The target is a response regulator receiver domain-containing protein from Sporomusa.

Target sequence: MYKLIVVDDEELERQAIRFIVDRYCPEISVVGEASDGALALQVAAQVQPDIVLMDIRMPEMTGLDAAKHMRAIVPEAKIIFLTASGNSNYVKDAANLGAADYMLEPVRPDKLVRSLHCITHSKLAEELTISANKFDIAGSIELLGKVAPLG

Starting binder, a minibinder of 76 residues: MEELRELIEAYESQLKNGDKFERKLKKRIASEKSGSRKRFFQWVLRENIELMRLKRIILRIAKEIYREYERRARNN

Backbone model:
Amino acid sequence: MYKLIVVDDEELERQAIRFIVDRYCPEISVVGEASDGALALQVAAQVQPDIVLMDIRMPEMTGLDAAKHMRAIVPEAKIIFLTASGNSNYVKDAANLGAADYMLEPVRPDKLVRSLHCITHSKLAEELTISANKFDIAGSIELLGKVAPLG
Amino acid sequence: MEELRELIEAYESQLKNGDKFERKLKKRIASEKSGSRKRFFQWVLRENIELMRLKRIILRIAKEIYREYERRARNN
Repeated sequence: MYKLIVVDDEELERQAIRFIVDRYCPEISVVGEASDGALALQVAAQVQPDIVLMDIRMPEMTGLDAAKHMRAIVPEAKIIFLTASGNSNYVKDAANLGAADYMLEPVRPDKLVRSLHCITHSKLAEELTISANKFDIAGSIELLGKVAPLG
Repeated sequence: MEELRELIEAYESQLKNGDKFERKLKKRIASEKSGSRKRFFQWVLRENIELMRLKRIILRIAKEIYREYERRARNN
């Protein structure tokens, strides 16, 4: 089970990303969220994520600075940057930091899922793969079948 | 029985959170000026609605089973 944190200043975008990951990436658990770079560092130290989704909103964003500091805290974590801008300087800076991927916002769900699967070496061909959560849809149906009264 | 009770409690919480998420998504869609961002949140909204629909069905069945076990325990 790979651990992921989402760093984005907009709560609804974080919730949407968590929804996509929970529904389509059963090998990944979203174990933390952060609304800014400083909080991201605190959360990363606490949960030790394998994957960090980090928004870059503007030039000189705390996202890029946070990523630099994050290398000391979670040197093995794969960092994926999300941005509204295709600025070539951001791409170069992300590459110099060793980013695992760089994506434009709004993120396309299929591209996000594919990138995450490449990191975990999972195939994308598994549509409707149910979350590993104890009470996901498939597990819940199986439980109900086992406990339903006969007769 | 304990597993069934846990399922019911989890789904009730998840459905409550899903309803809150739906309201936030609808608000954002209504105010969003970017066509691509609006389509993204519309997609998320549709996915959430379908998932909550399935969970409501499962919760209803789970509650019916739980009540039947309670009824059988009382009649013994």

The structures and the binding effects described here are all model predictions, so experiments might show something different.

### Step 1: phenylalanine in place of Arg72

This mutation leaves computed binding about where it was, so the starting design remains the current lead. Arg72 sits near the end of the binder's helix 2, where it packs against the target's Pro149. Phe72 makes no steady contact with the target. Since losing the contact costs nothing in the prediction, Arg72 probably contributes little here.

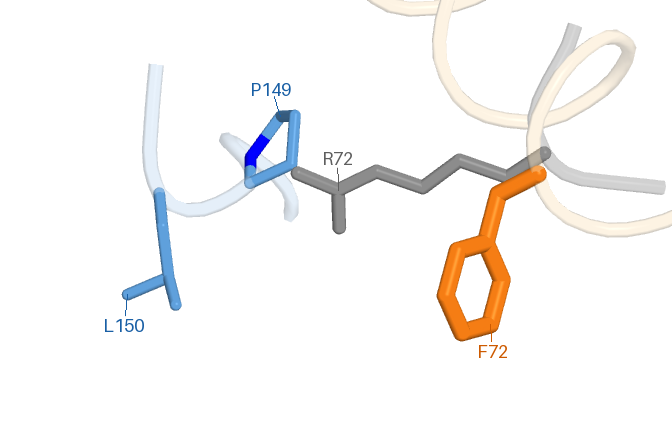
Phenylalanine (orange) in place of the binder's Arg72 (gray), with the target's Pro149 and Leu150 in blue. In every panel, a dashed line is a polar contact in that particular model; some don't hold up in repeat predictions, and the text doesn't count them.

### Step 2: tyrosine in place of Arg37

Computed binding goes up by a large margin, and the tyrosine design becomes the current lead. Arg37, early in helix 2, forms salt bridges with the target's Glu13 and Glu105 and packs on Pro106. Tyr37 gives up both charge pairs but still packs on all three residues. A likely reason is that an aromatic ring suits the surface beside Pro106 better than a charged, flexible chain does.

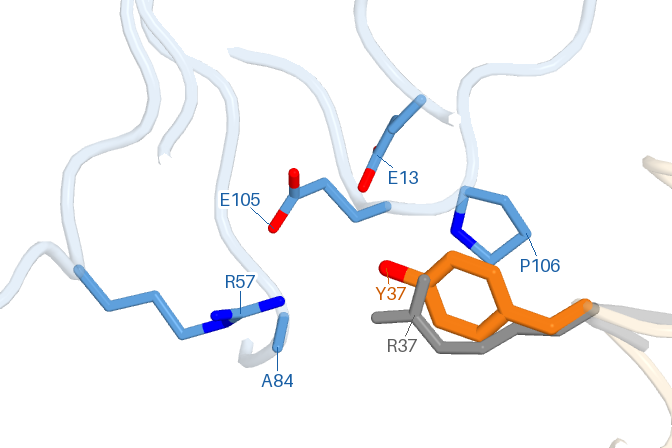
Tyrosine in place of the binder's Arg37, near the target's Glu13, Arg57, Ala84, Glu105 and Pro106.

### Step 3: phenylalanine in place of Glu3, leucine in place of Glu68

Together these mutations are predicted to stabilize the complex, a plain gain, and both are carried forward in the current lead. Glu3, at the start of helix 1, packs on the target's Leu143; Phe3 lies loosely against Phe135 and Leu143. Glu68, late in helix 2, packs on Pro149, and Leu68 keeps only a light touch there. Elsewhere, Tyr11 gains packing on the target's Ile137 and Ala62 on Leu144, while Leu4, Leu7 and Ile65 each lose a contact. Replacing two acidic side chains with nonpolar ones near nonpolar target residues may help, but the pair cannot be split into separate effects.

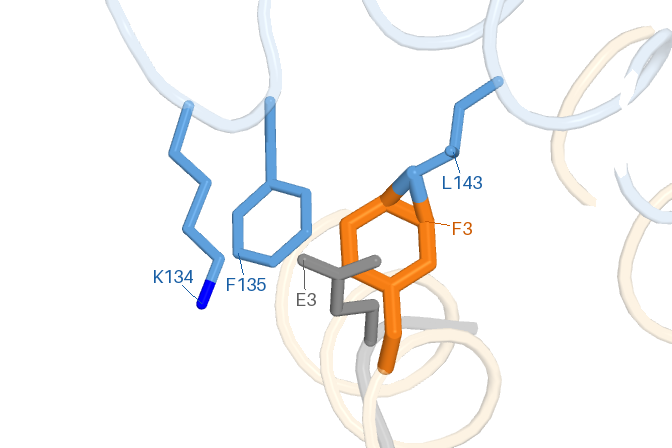
Phenylalanine in place of the binder's Glu3, near the target's Lys134, Phe135 and Leu143.

### Step 4: isoleucine in place of Trp43, tyrosine in place of Arg72

Computed binding is essentially unchanged, and the current lead stays as it is. Trp43, in helix 2, packs on the target's Ile20, Tyr24 and Pro109, whereas the smaller Ile43 only grazes Pro109. Arg72 has a light contact with Pro149, and Tyr72 has no steady one. The binder also shifts its pose, which drops the salt bridge from Glu6 to the target's Lys134 and two contacts made by Leu7. The contacts alone do not explain why so much loss leaves the prediction level.

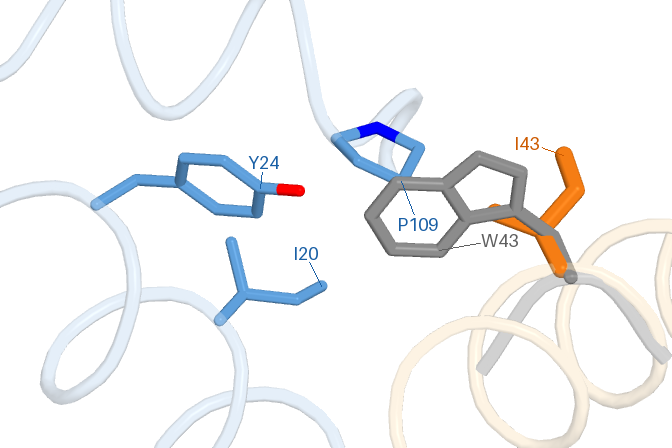
Isoleucine in place of the binder's Trp43, near the target's Ile20, Tyr24 and Pro109.

### Step 5: valine in place of Phe3, asparagine in place of Phe21

This pair sends computed binding down sharply, and neither mutation is kept. Phe3 rests loosely near the target's Phe135 and Leu143. Phe21, in helix 1, packs on Leu12, Gln15 and Phe19. With both changed, the model no longer settles on a reliable placement of the binder, so there are no new contacts to read. Asparagine is smaller and polar, a poor match for Leu12 and Phe19, though this step cannot separate its effect from that of Val3.

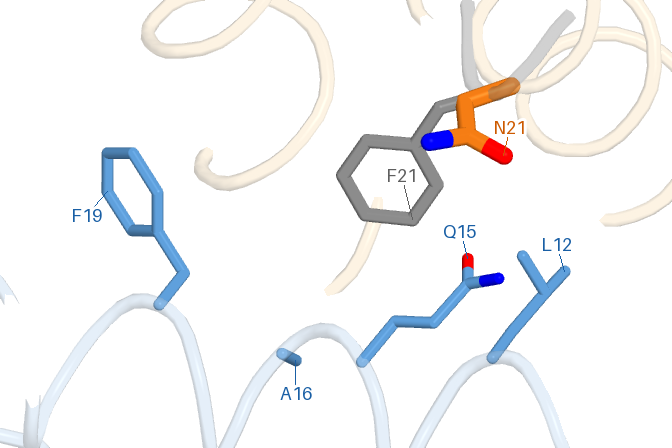
Asparagine in place of the binder's Phe21, near the target's Leu12, Gln15, Ala16 and Phe19.

### Step 6: glycine in place of Ala62

The prediction barely moves, and the current lead keeps its alanine. Ala62, in helix 2, packs on the target's Leu144. Gly62 has no side chain to reach it, and the contact disappears. Such a small contact seems to carry little weight.

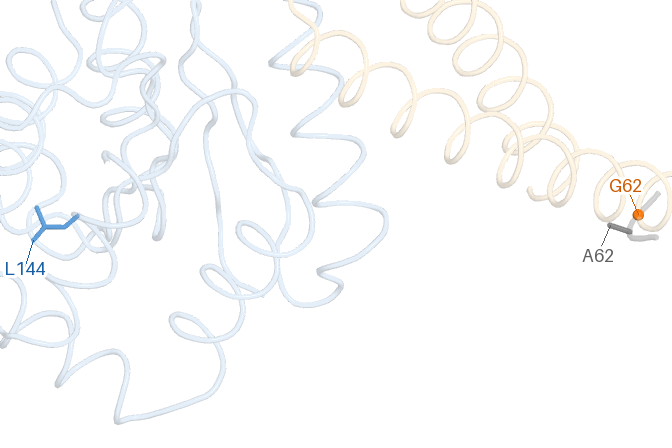
Glycine in place of the binder's Ala62, near the target's Leu144.

### Step 7: leucine in place of Phe40, arginine in place of Leu54

Computed binding stays about level, so neither mutation is adopted. Phe40, in helix 2, packs on the target's Ala16, Ile20, Pro106 and Val107; Leu40 packs on Pro106 and Pro109 instead. Leu54 touches Ile137 lightly, while Arg54 comes near the target's Arg23, which carries the same charge. The pose shifts too, and Glu6 and Leu7 lose contacts. Leucine is still nonpolar, which may be why position 40 tolerates it, but the shared step leaves that uncertain.

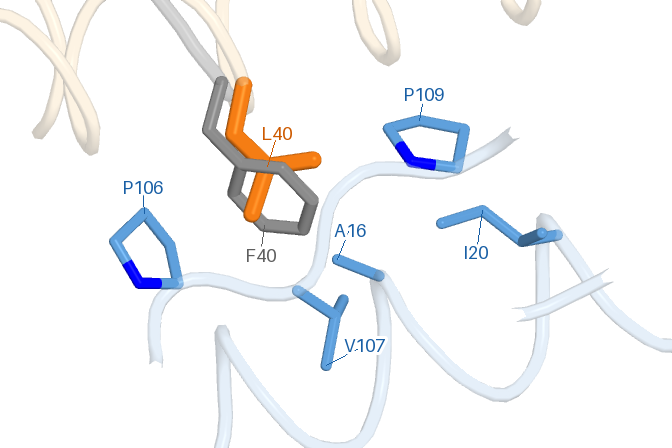
Leucine in place of the binder's Phe40, near the target's Ala16, Ile20, Pro106, Val107 and Pro109.

### Step 8: tyrosine in place of Phe21, alanine in place of Leu51

The two mutations are predicted to destabilize the complex strongly, and the current lead stands. Tyr21 still packs on the target's Leu12 and Gln15 and adds a hydrogen bond from its side chain to the backbone of Ala16, but it loses Phe19. Leu51, in helix 2, packs on Phe19, Arg23 and Ile137; Ala51 only brushes Arg23. The shorter alanine plausibly leaves a gap near Phe19, yet the drop cannot be assigned to either mutation from this step.

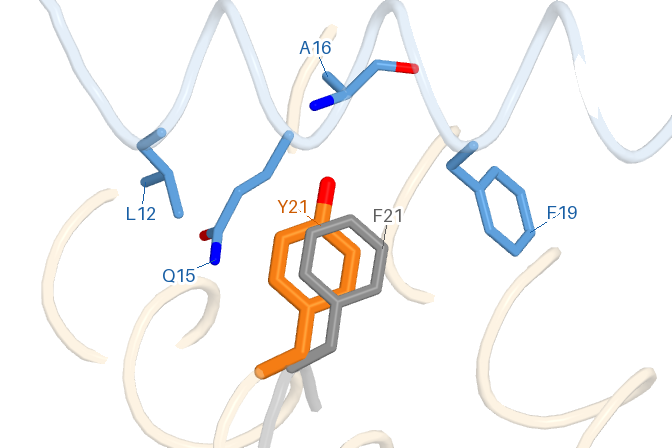
Tyrosine in place of the binder's Phe21 in the double mutant, near the target's Leu12, Gln15, Ala16 and Phe19.

### Step 9: serine in place of Asn76

Computed binding holds steady, and Asn76 is retained. This is the binder's last residue, in a loop beyond helix 2. Neither asparagine nor serine makes a steady contact with the target, which fits the lack of any effect.

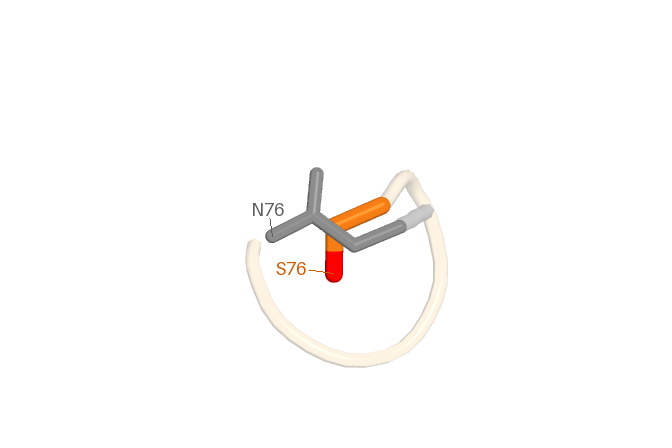
Serine in place of the binder's Asn76, with no target residue close enough to be drawn.

### Step 10: valine in place of Phe21

Made alone, this mutation takes computed binding far down, and the current lead keeps Phe21. The phenylalanine packs on the target's Leu12, Gln15 and Phe19; with Val21 the model finds no dependable pose. Valine is nonpolar too, so the likely problem is its size: it is too small to fill the space the ring occupies.

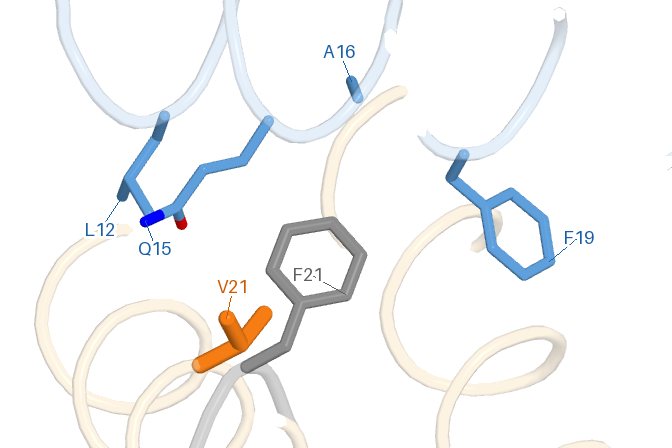
Valine in place of the binder's Phe21, near the target's Leu12, Gln15, Ala16 and Phe19.

### Step 11: leucine in place of Phe3, leucine in place of Tyr37

Computed binding falls steeply for this pair, and both mutations are dropped. Leu3 packs on the target's Leu143, a firmer contact than Phe3 has. Tyr37 hydrogen-bonds to Glu13 and packs on Glu13, Glu105 and Pro106, while Leu37 keeps only Pro106. Losing the tyrosine's ring and hydroxyl is a reasonable suspect, though Leu3 came along with it.

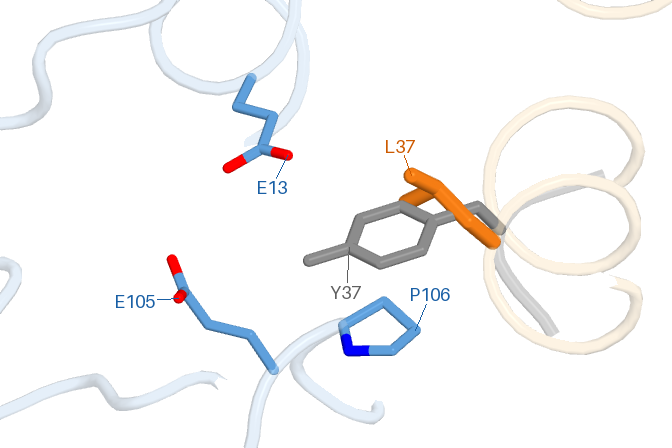
Leucine in place of the binder's Tyr37, near the target's Glu13, Glu105 and Pro106.

### Step 12: isoleucine in place of Phe3, asparagine in place of Phe41

The pair is predicted to destabilize the complex by a wide margin, and the current lead is unchanged. Phe3 has its loose contacts with the target's Phe135 and Leu143, and Phe41, in helix 2, packs on Leu12. After the mutations no trustworthy pose remains. Polar asparagine is a poor partner for Leu12, which may account for much of the loss, but Ile3 cannot be ruled out.

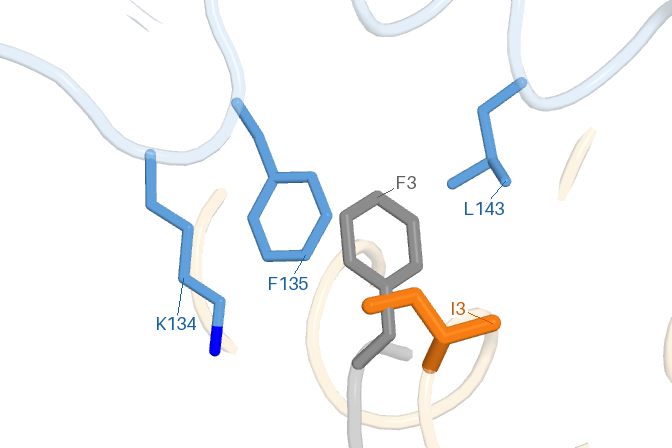
Isoleucine in place of the binder's Phe3, near the target's Lys134, Phe135 and Leu143.

### Step 13: tyrosine in place of Phe21

On its own, this mutation also drives computed binding far down, and Phe21 stays. Tyr21 keeps the packing on the target's Leu12, Gln15 and Phe19 and gains a side-chain hydrogen bond to the backbone of Ala16. Elsewhere, Tyr37, Val44 and Leu51 each lose a contact. The contacts at position 21 do not account for so large a drop; the added polar hydroxyl may simply be costly in this packed spot.

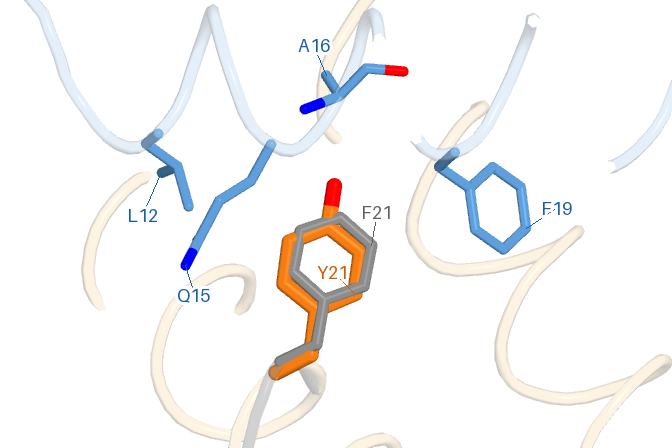
Tyrosine alone in place of the binder's Phe21, near the target's Leu12, Gln15, Ala16 and Phe19.

### Step 14: tryptophan in place of Glu6

Computed binding does not change appreciably, and Glu6 remains. In helix 1, Glu6 forms a salt bridge with the target's Lys134 and packs on Phe135. Trp6 holds neither contact, and Leu7, Ala10 and Tyr11 also let go of Phe135. That so many contacts vanish without a penalty suggests this patch matters little to the prediction.

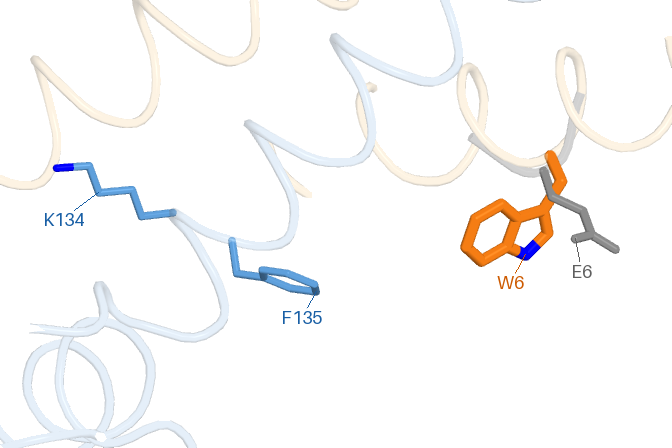
Tryptophan in place of the binder's Glu6, near the target's Lys134 and Phe135.

### Step 15: isoleucine in place of Leu54, leucine in place of Tyr69

Computed binding goes up plainly, and both mutations enter the current lead. Leu54 has only a faint contact with the target's Ile137, and Ile54 has no steady one. Tyr69, late in helix 2, packs on Val147 and Pro149 and hydrogen-bonds to the backbone of Val147; Leu69 makes no steady contact. Glu47 gains packing on Tyr24, while Glu6 and Leu7 lose contacts. The direct contacts do not explain the gain, and it belongs to the pair.

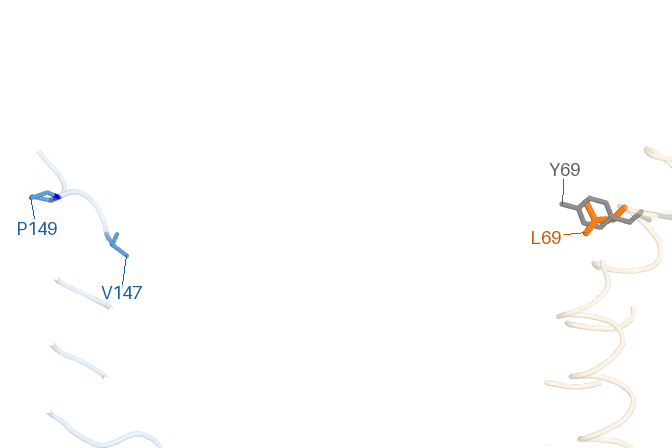
Leucine in place of the binder's Tyr69, near the target's Val147 and Pro149.

### Step 16: alanine in place of Val44, threonine in place of Asn48

This combination lowers computed binding greatly, so the current lead keeps Val44 and Asn48. Both residues lie in helix 2. Val44 packs on the target's Ala16 and Phe19, but Ala44 just reaches Ala16. Asn48 packs on Phe19, and Thr48 only skims it. Phe21 loses Phe19 as well, although Trp43 picks it up. Smaller side chains probably leave Phe19 poorly covered, with the two contributions unresolved.

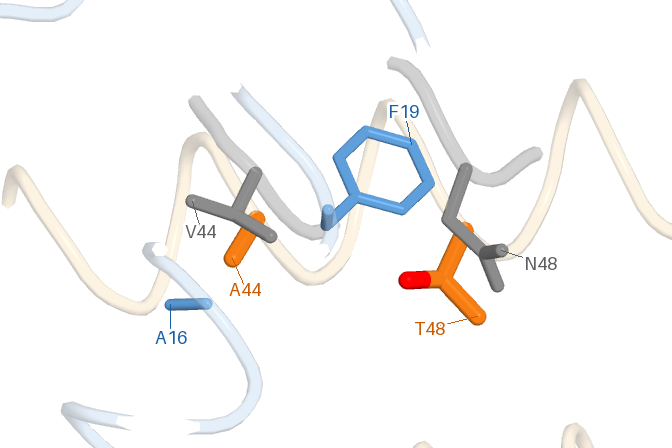
Alanine in place of the binder's Val44 and threonine in place of Asn48, near the target's Ala16 and Phe19.

### Step 17: aspartate in place of Phe41, methionine in place of Val44

Computed binding drops heavily, and neither mutation is accepted. Phe41 packs on the target's Leu12, and Val44 on Ala16 and Phe19. The double mutant has no pose firm enough to interpret. Putting a negative charge where a ring meets Leu12 is the likelier fault, but Met44 may share in it.

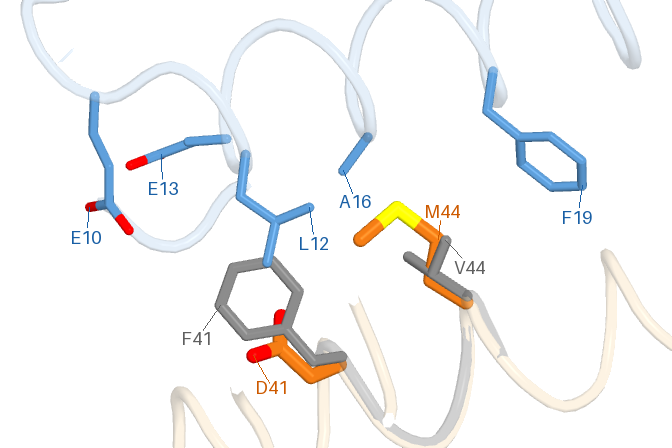
Aspartate in place of the binder's Phe41 and methionine in place of Val44, laid onto the earlier design's pose near the target's Glu10, Leu12, Glu13, Ala16 and Phe19.

### The best design

The overall best is the lead from step 15, carrying Phe3, Tyr37, Ile54, Leu68 and Leu69. Its computed binding is far above that of the starting design.

Final binder: MEFLRELIEAYESQLKNGDKFERKLKKRIASEKSGSYKRFFQWVLRENIELMRIKRIILRIAKEIYRLLERRARNN

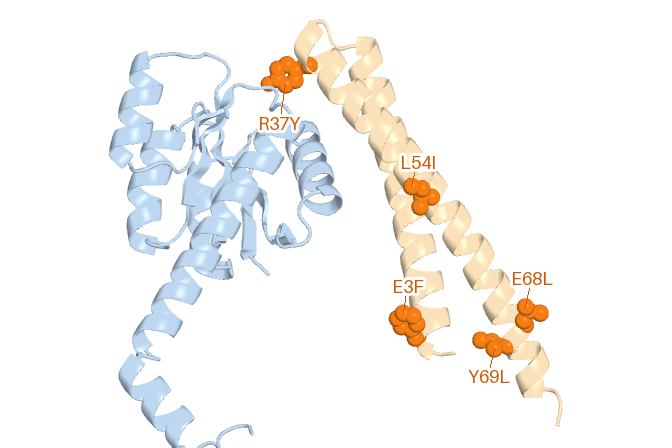
The whole final complex, with the target in pale blue, the binder in pale orange and the side chains that differ from the start as orange spheres.

### What this target wants from a binder

The predictions favor a nonpolar core set against the target's Leu12, Ala16, Ile20 and Phe19. Position 21 is the clearest case: it wants phenylalanine, since valine and tyrosine each fail alone. Position 41 also appears to need its phenylalanine, with asparagine and aspartate both failing, though always beside another mutation. Val44, Asn48 and Leu51 look worth keeping around Phe19, with the same caution.

At position 37, beside Glu13, Glu105 and Pro106, tyrosine is strongly favored over arginine; leucine fares badly, but only in a pair. Positions 40 and 43 seem more forgiving, as leucine and isoleucine there, each with a companion mutation, leave the prediction level. Lys24, Arg28 and Glu47 pair with the target's Glu11, Glu10 and Arg23. None of them was mutated, so their worth is untested, but their charges are complementary.

Contacts with the target's stretch from Phe135 to Pro149 are a weaker guide. Changes at positions 6, 62 and 72 lose contacts there at no predicted cost, and the final interface does not rely on that stretch. The gains with Phe3 and Leu68, and with Ile54 and Leu69, belong to pairs. What to avoid, above all, is shrinking Phe21 or adding polarity to it, and most likely placing polar or charged groups against Leu12.